Q: The target is a cupin domain-containing protein from Bacteroidota: MEIKTNQATKNRPEGDRVIDAPYVFIDIPGFVEQLKSEKSWEKNDRNGITVFKSAGLTMVITALKSGAVLNHQRMEEFFTLQVMQGEIQTETDGKIVQSIQGQVAVFHPNMAHTILALSDSVLMMTTYVCT

The starting binder is an antibody Fv: VH: EVQLVQSGAEVKKPGSSVKVSCKASGGSFSKYMISWVRQAPGQGLEWMGVIIPLFDYTNYAQKFQGRVTITADESTSTAYMELSSLRSEDTAVYYCARRGDDPFVLDSWGQGTLVTVSS VL: NFMLTQPHSVSESPGKTVTISCTRSSGSIDDGYVQWYQQRPGSAPTTVIYEDDKRPSGVPDRFSGSIDSSSNSASLTISGLKTEDEADYYCQSYDSSLRVFVFGGGTKLTVL

Predicted starting complex, target first:
Amino acid sequence: MEIKTNQATKNRPEGDRVIDAPYVFIDIPGFVEQLKSEKSWEKNDRNGITVFKSAGLTMVITALKSGAVLNHQRMEEFFTLQVMQGEIQTETDGKIVQSIQGQVAVFHPNMAHTILALSDSVLMMTTYVCT
Amino acid sequence: EVQLVQSGAEVKKPGSSVKVSCKASGGSFSKYMISWVRQAPGQGLEWMGVIIPLFDYTNYAQKFQGRVTITADESTSTAYMELSSLRSEDTAVYYCARRGDDPFVLDSWGQGTLVTVSS
Amino acid sequence: NFMLTQPHSVSESPGKTVTISCTRSSGSIDDGYVQWYQQRPGSAPTTVIYEDDKRPSGVPDRFSGSIDSSSNSASLTISGLKTEDEADYYCQSYDSSLRVFVFGGGTKLTVL
């Protein structure tokens, strides 16, 4: 099976992080520490990192500062939003739902979402393509 | 291309209130982040606060906390800034401005509204 | 809760280069992006530099921004100065702890 890694970028020039293999262990506490130590977190109200990516499944850890707004466009995938730390509100289709640590929201394809961080927050965001 | 059009100039007496409007066009108003910034004559820019209409979320600069109320009416795509207990020092041009795609930049500004506070 | 300090005025001749400083009073200038706005009399401000050193579309490349961490300051540099550059210039940063925009006091640029 082919092992896939990320490409080097301006903000993460090392590259070569494994993002797809027969199995991938995700050290969430380590990634959260990394996100909060990077220059992007110092200057921005957000930072994120892809921790798994295949044709059908993508997992991203996102850190948001209080007051940050994140727009997630309509996509053909299912979308899940798990609150790892903090507190958020999510708007979709005119309805607002509040989520706190440990809660998960699941959205069917073709729904747009707007997320407001009510406090400094860490989210696990997953997209899944249903065939 | 967001356009912001503000209400006309106002003359107010000390102790009264003023409510300035800011009508938006050219986008999805509920998702805007509308800030209010004032500029006293011959002085610099002073940020007052922000509203995100979608969430009815506001944040105010400490200096104006308790005197400023920022609201929005989504049906008319209009934001409002109300400043109470007016003093002569509140004489200024009041701008509304939208945060762009970069959340740290005010990239669309209204034309400004002169508020004069005099007895 | 920091302040941004700018010189009150600067002047220079057409064709020359001018630099306007913006010094942060507490915390590090590197803790937030710096924007620069140009304001002509009777007009709303317009962005000439964002994210420390980036130019919006339509802003001439003779406008440049930089950060000097050692002096805890940002700078706006205008080379090849033209009379149309005569305006007030404001730096701005964001205080993420208070979630507020902070403006510098402004600098009047006169082109002689």
């Amino acid at each position: 099976m082919e092992i896939k890694t990320n490409q080097a970028t301006k903000n993460r020039p090392e590259g070569d992080r494994v993002i797809d293999a027969p199995y991938v262990f995700i050290d969430i506490p380590g990634f959260v520490e990394q996100l909060k130590s990077e220059k992007s977190w110092e200057k921005n109200d957000r930072n994120g990192i892809t921790v798994f990516k295949s044709a059908g499944l993508t997992m991203v850890i996102t850190a948001l500062k209080s007051g940050a707004v994140l727009n997630h466009q309509r996509m053909e995938e299912f979308f899940t939003l798990q609150v790892m730390q903090g507190e958020i509100q999510t708007e979709t289709d005119g309805k607002i739902v509040q989520s706190i640590q440990g809660q998960v929201a699941v959205f069917h394809p073709n729904m747009a979402h707007t997320i407001l961080a009510l406090s400094d927050s860490v989210l696990m965001m997953t997209t899944y393509v249903c065939t | 291309e967001v356009q912001l059009v503000q209400s006309g100039a106002e003359v107010k007496k000390p102790g009264s209130s003023v409510k300035v409007s800011c009508k938006a066009s050219g986008g999805s108003f509920s998702k805007y982040m509308i800030s209010w910034v004032r500029q006293a004559p011959g002085q610099g820019l002073e940020w007052m606060g922000v509203i995100i209409p979608l969430f009815d979320y506001t944040n105010y600069a400490q200096k104006f906390q308790g005197r400023v109320t920022i609201t929005a009416d989504e049906s008319t795509s209009t934001a409002y800034m109300e400043l109470s207990s007016l003093r002569s020092e509140d004489t200024a041009v009041y701008y509304c401005a939208r945060r762009g795609d970069d959340p740290f930049v005010l990239d669309s500004w209204g034309q400004g509204t002169l508020v004069t506070v005099s007895s | 809760n920091f302040m941004l300090t700018q010189p009150h005025s600067v002047s220079e001749s057409p064709g020359k280069t001018v630099t306007i400083s913006c010094t942060r009073s507490s915390g590090s200038i590197d803790d937030g992006y710096v924007q620069w706005y140009q304001q002509r009399p009777g007009s709303a401000p317009t962005t000439v530099i964002y994210e420390d050193d980036k130019r919006p579309s339509g802003v001439p490349d003779r406008f440049s921004g930089s950060i000097d961490s050692s002096s805890n300051s940002a700078s706006l540099t205008i080379s090849g100065l033209k009379t149309e550059d005569e305006a007030d210039y404001y730096c701005q940063s964001y205080d993420s702890s208070l979630r507020v925009f902070v403006f510098g006091g402004g600098t009047k640029l006169t082109v002689l």

Where do they meet?

A: The site spans several target strands, nearby loops and a bit of helix. CDR-H2 lies against the strand residues Gln89, Glu91, Thr114 and Leu116, CDR-H3 meets the loop residues Asn44 and Asp45, and VL reaches Lys65, Ser66 and the helical Lys43. Binder residues always carry VH or VL here, and numbering runs sequentially along each chain. All the structures and outcomes described are computed predictions, not laboratory measurements.

Q: The first candidate is VL Y33L, in CDR-L1, where the tyrosine rests against Lys43. What happens?

A: The change is predicted to weaken binding. No reliable pose emerges, but a flat ring may support the long lysine side chain better than a branched leucine does.

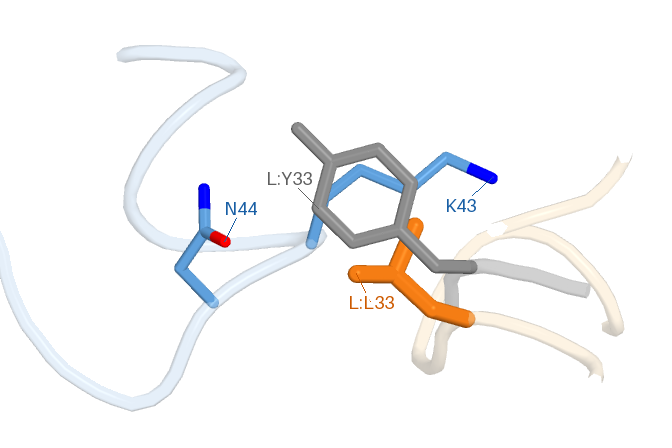
VL Y33L is shown with Lys43 and Asn44, with the old side chain gray, the new one orange and target residues blue. The close-ups each come from a single predicted structure, whose polar contacts are dashed; only those that persist from model to model count as bonds in the text.

Q: Next door, VL Gly32 only grazes Lys43. What does VL G32Q do?

A: Predicted binding weakens, and the glutamine cannot be placed with confidence. The loop may need glycine's flexibility or lack room for a side chain.

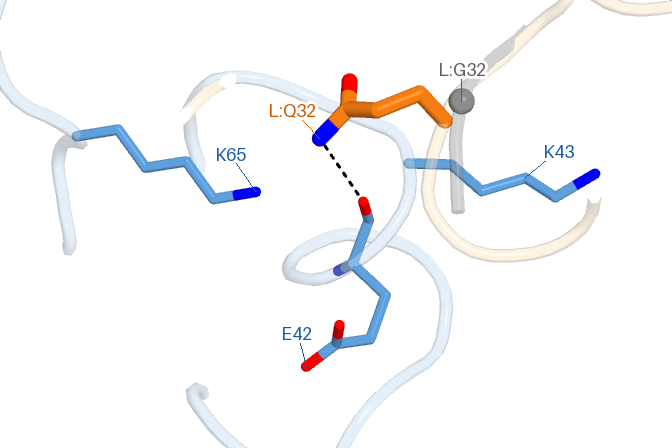
VL G32Q is shown with Glu42, Lys43 and Lys65.

Q: VH Phe104, in CDR-H3, lies against Asn44 and Asp45. How about VH F104Y?

A: That is predicted to weaken binding, so the start remains the best design so far. The new contacts are uncertain. Tyrosine adds only a hydroxyl, which suggests that extra length or polarity fits poorly here.

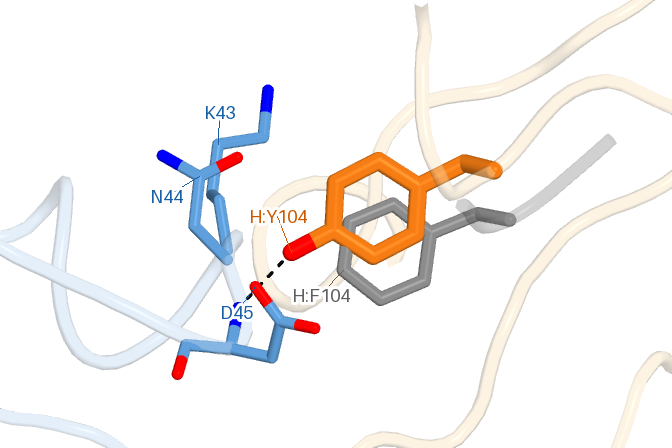
VH F104Y appears with Lys43, Asn44 and Asp45.

Q: What about VH M33Y together with VL Y33F? The methionine, in CDR-H1, just brushes Val69, while the VL tyrosine leans on Lys43.

A: The pair is predicted to strengthen binding, and both changes carry forward. VH Tyr33 packs against Val69 and hydrogen-bonds to the backbone of Gly67 and Val69. VL Phe33 keeps a ring on Lys43 and also meets Asn44. Either could help, and because they arrive together, neither can take the credit alone.

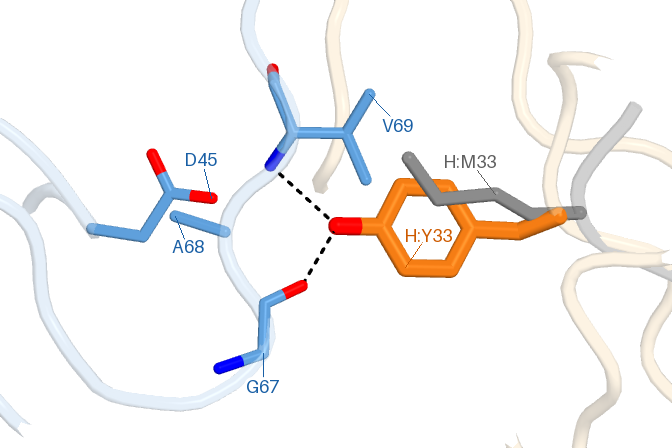
VH M33Y appears with Asp45, Gly67, Ala68 and Val69.

Q: VH Y33E replaces that new tyrosine, with its backbone hydrogen bonds and Val69 contact. How does glutamate fare?

A: It is predicted to weaken binding greatly relative to the best design so far. There is no dependable pose, but a negative charge would plausibly be costly beside the nonpolar Val69, backbone carbonyls and nearby Asp45.

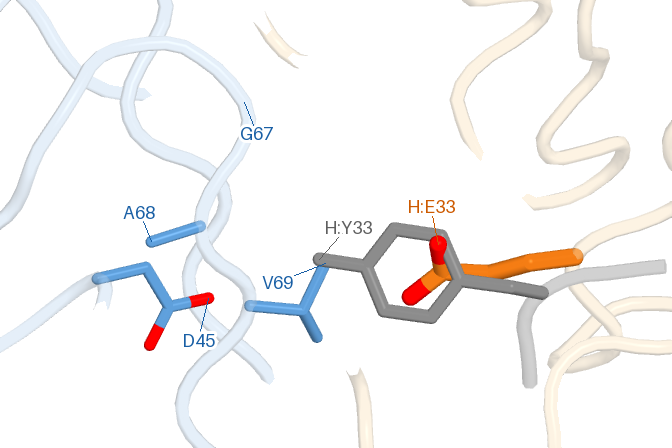
VH Y33E is drawn with Asp45, Gly67, Ala68 and Val69.

Q: And VH Y33D, putting a shorter acid where the tyrosine meets Gly67 and Val69?

A: A large weakening is predicted again, with the geometry unresolved. Two acids of different reach fare alike, which points toward charge as the problem.

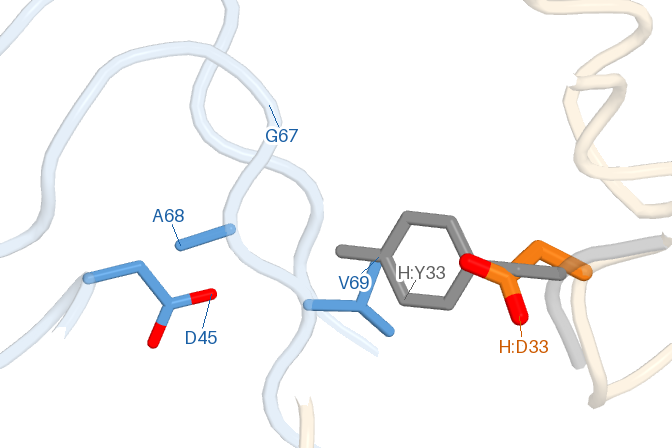
VH Y33D is drawn with Asp45, Gly67, Ala68 and Val69.

Q: VH Phe55, in CDR-H2, spreads across Gln89, Glu91, Thr114 and Leu116. What follows from VH F55S?

A: Binding is predicted to weaken sharply, and no trustworthy pose results. A phenyl ring can cover both a leucine and the carbon portions of polar side chains. Serine is probably far too small to do so.

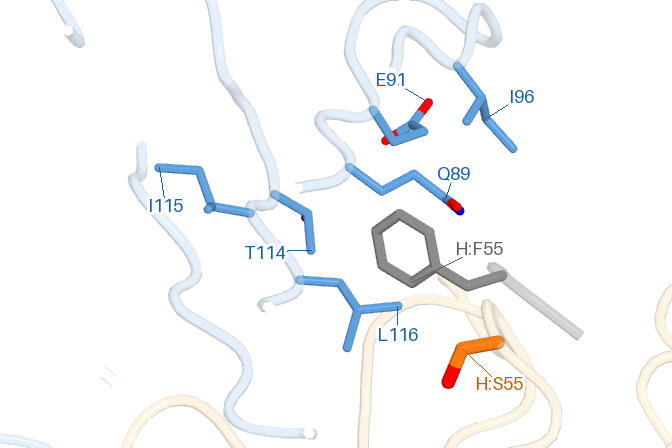
VH F55S is shown with Gln89, Glu91, Ile96, Thr114, Ile115 and Leu116.

Q: Suppose VH F104Y is made with VH Tyr33 and VL Phe33 in place, the phenylalanine still touching Asn44 and Asp45?

A: Here it is predicted to weaken binding severely, again without a clear pose. The hydroxyl is disfavored in both backgrounds, perhaps because it crowds the site or loses water without finding a partner.

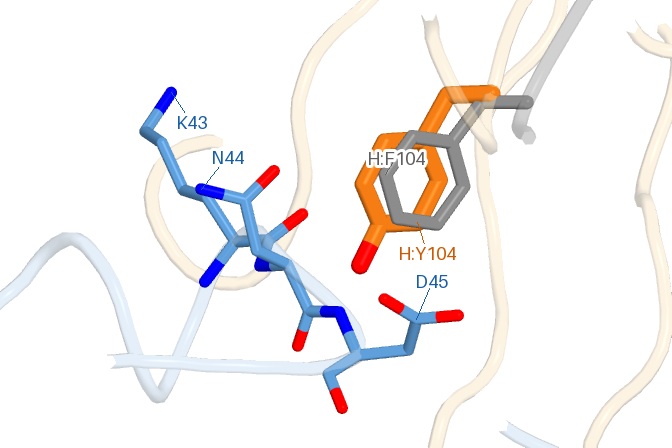
VH F104Y is shown with Lys43, Asn44 and Asp45.

Q: VH Y33P puts proline in place of the tyrosine bonded to Gly67 and Val69. What is the result?

A: Predicted binding is essentially unchanged, and the tyrosine stays. Proline makes no lasting contact with the target, so the contacts do not explain this. It does suggest that the tyrosine's hydrogen bonds are dispensable, and that the acids suffer more from what they introduce than from what they remove.

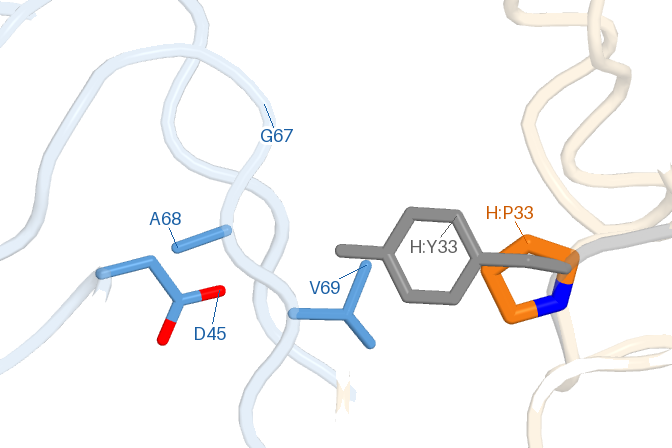
VH Y33P appears with Asp45, Gly67, Ala68 and Val69.

Q: Another candidate combines VH F55K and VH Y57T in CDR-H2. The phenylalanine covers the patch around Glu91, and the tyrosine touches Gly67 and Leu116. How does it do?

A: Together they are predicted to weaken binding greatly, leaving the new contacts uncertain. Lysine could in principle pair with Glu91, but removing both rings from Leu116 probably costs more. The share due to each change is unknown.

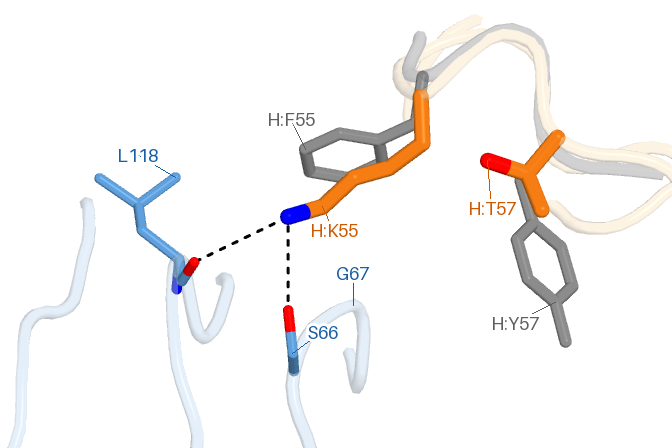
VH F55K and VH Y57T are shown with Ser66, Gly67 and Leu118, with the old binder laid onto the new pose.

Q: What if VH F104Q sets an amide where the ring meets Asn44 and Asp45?

A: The prediction is much weaker binding, with no settled pose. Polar target residues do not necessarily call for a polar partner, and this loop may prefer a flat, rigid face to a flexible amide.

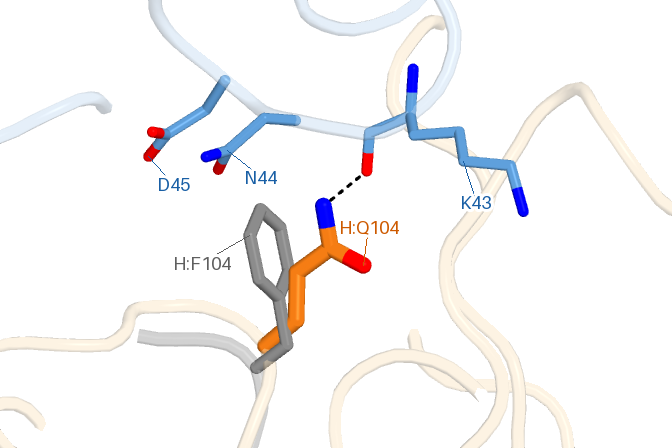
VH F104Q is drawn with Lys43, Asn44 and Asp45.

Q: VL Tyr94, in CDR-L3, has no consistent contact with the target. What does VL Y94T do?

A: It is predicted to strengthen binding and joins the best design so far. The threonine makes no consistent contact either, but the interface shifts. VH Tyr57 gains Leu118 and VL Leu98 gains Asp45, while VH Phe104 loses Asp45 and VL Ser96 loses Lys65. The effect seems indirect, with the smaller residue perhaps letting the loops settle differently.

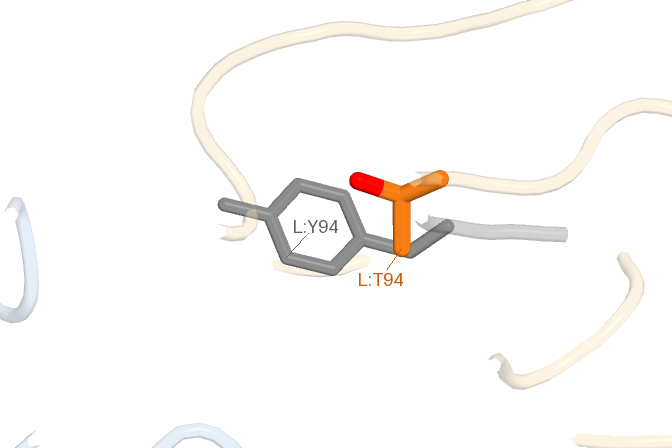
VL Y94T is shown with no target residue close enough to draw.

Q: How about VH Y33F with VH L54K? The tyrosine bonds to the backbone of Gly67 and Val69, and the leucine, in CDR-H2, rests on Glu91 and Thr114.

A: This combination is predicted to weaken binding. VH Phe33 still touches Val69 but loses the hydrogen bonds. VH Lys54 keeps the leucine's contacts and adds a salt bridge to Glu91 and a hydrogen bond to Thr114. Those bonds may not repay the cost of stripping water from lysine. Proline's tolerance at VH position 33 hints that the lysine is responsible, but neither change is tested alone.

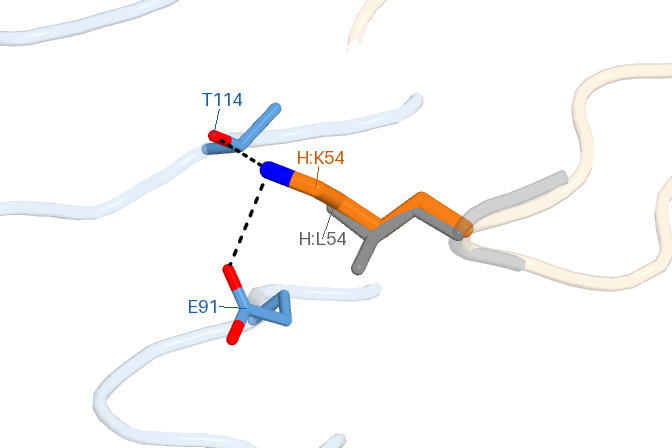
VH L54K appears with Glu91 and Thr114.

Q: VH Phe104 now rests on Asn44 alone. What comes of VH F104N?

A: Binding is predicted to weaken markedly. The asparagine hydrogen-bonds to Asn44, VH Ile52 meets Val69, and VL Ser96 forms hydrogen bonds with Lys65, while VH Tyr57 loses Leu118. The added polar contacts apparently cannot replace the ring's packing.

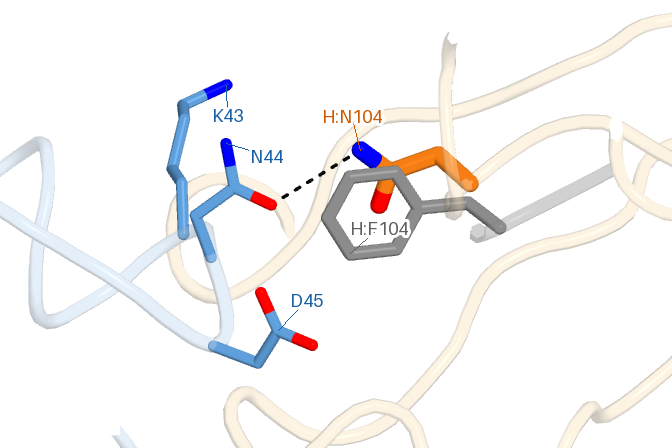
VH F104N appears with Lys43, Asn44 and Asp45.

Q: And VH F104D with VL G32Y, replacing the ring on Asn44 and the glycine that skims Lys43?

A: That candidate is predicted to weaken binding greatly and yields no reliable pose. Aspartate may be repelled by Asp45, and tyrosine may crowd CDR-L1. Other replacements at each position fare poorly alone, so both could contribute.

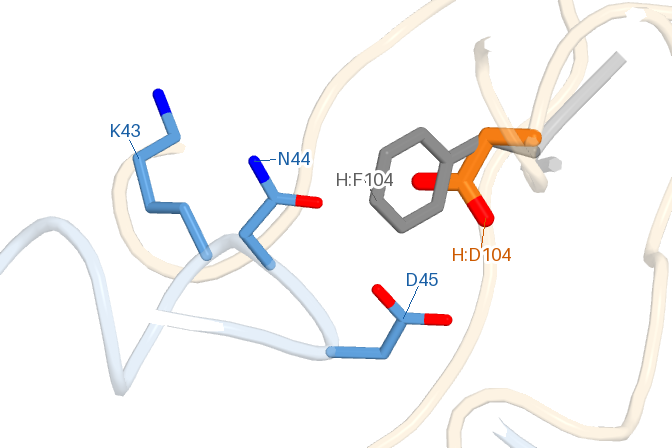
VH F104D is shown with Lys43, Asn44 and Asp45.

Q: At this point VH Phe55 touches Gln89, Glu91, Ile96, Thr114 and Leu116. What about VH F55Y?

A: A steep weakening is predicted even though the ring remains. Its placement is uncertain, but the patch may fit phenylalanine too closely to accept a hydroxyl. Taken with serine, this suggests that both size and nonpolar character matter.

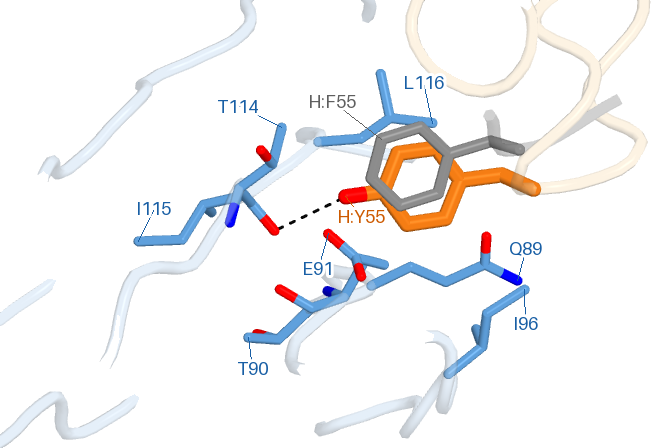
VH F55Y is drawn with Gln89, Thr90, Glu91, Ile96, Thr114, Ile115 and Leu116.

Q: VH Ile52, in CDR-H2, makes only glancing contact with Gly67, Val69 and Leu116. How does VH I52L fare?

A: It is predicted to strengthen binding greatly, and it is kept. VH Leu52 sits against Leu116, and VH Phe55 extends its contact to Thr90. Leucine is the same size as isoleucine but branches farther from the backbone, which probably lets the loop fit the strands more closely.

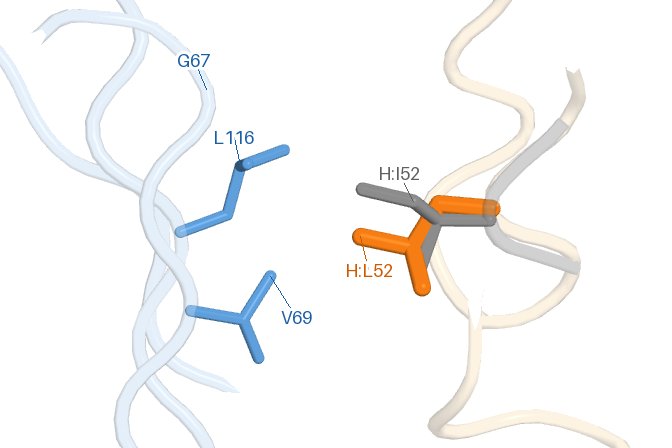
VH I52L is drawn with Gly67, Val69 and Leu116.

Q: Which design is best overall?

A: The one carrying VH M33Y, VH I52L, VL Y33F and VL Y94T: VH: EVQLVQSGAEVKKPGSSVKVSCKASGGSFSKYYISWVRQAPGQGLEWMGVILPLFDYTNYAQKFQGRVTITADESTSTAYMELSSLRSEDTAVYYCARRGDDPFVLDSWGQGTLVTVSS VL: NFMLTQPHSVSESPGKTVTISCTRSSGSIDDGFVQWYQQRPGSAPTTVIYEDDKRPSGVPDRFSGSIDSSSNSASLTISGLKTEDEADYYCQSTDSSLRVFVFGGGTKLTVL

It is predicted to bind far more strongly than the start, and its interface is modelled with confidence.

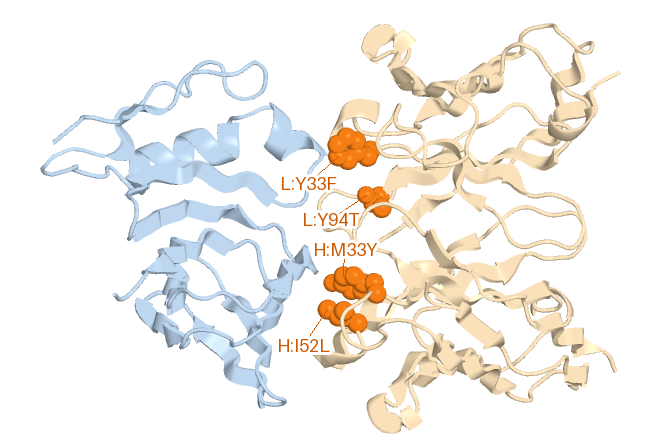
The whole final complex is shown with the target pale blue, the binder pale orange and side chains that differ from the start as orange spheres.

Q: So what does this target want from a binder?

A: The predictions favor closely fitted, largely nonpolar packing on the strands. VH Phe55 covers the broadest patch, VH Leu52 and VH Tyr57 join it around Leu116, and VH Leu54 lies on Glu91 and Thr114. Beside Val69, VH position 33 accepts tyrosine or proline.

Across the site, they favor phenylalanine at VH position 104 against Asn44 and an aromatic ring at VL position 33 against Lys43. That lysine also forms modelled salt bridges with VL Asp30 and VL Asp52, though no candidate tests them. Glycine is preferred at VL position 32, and threonine over tyrosine at VL position 94.

The predictions argue against acids at VH position 33, bulk at VL position 32, and smaller or more polar replacements for VH Phe55 and VH Phe104, even tyrosine. Extra hydrogen bonds or salt bridges are not enough to make a candidate better here, where fit appears to count for more.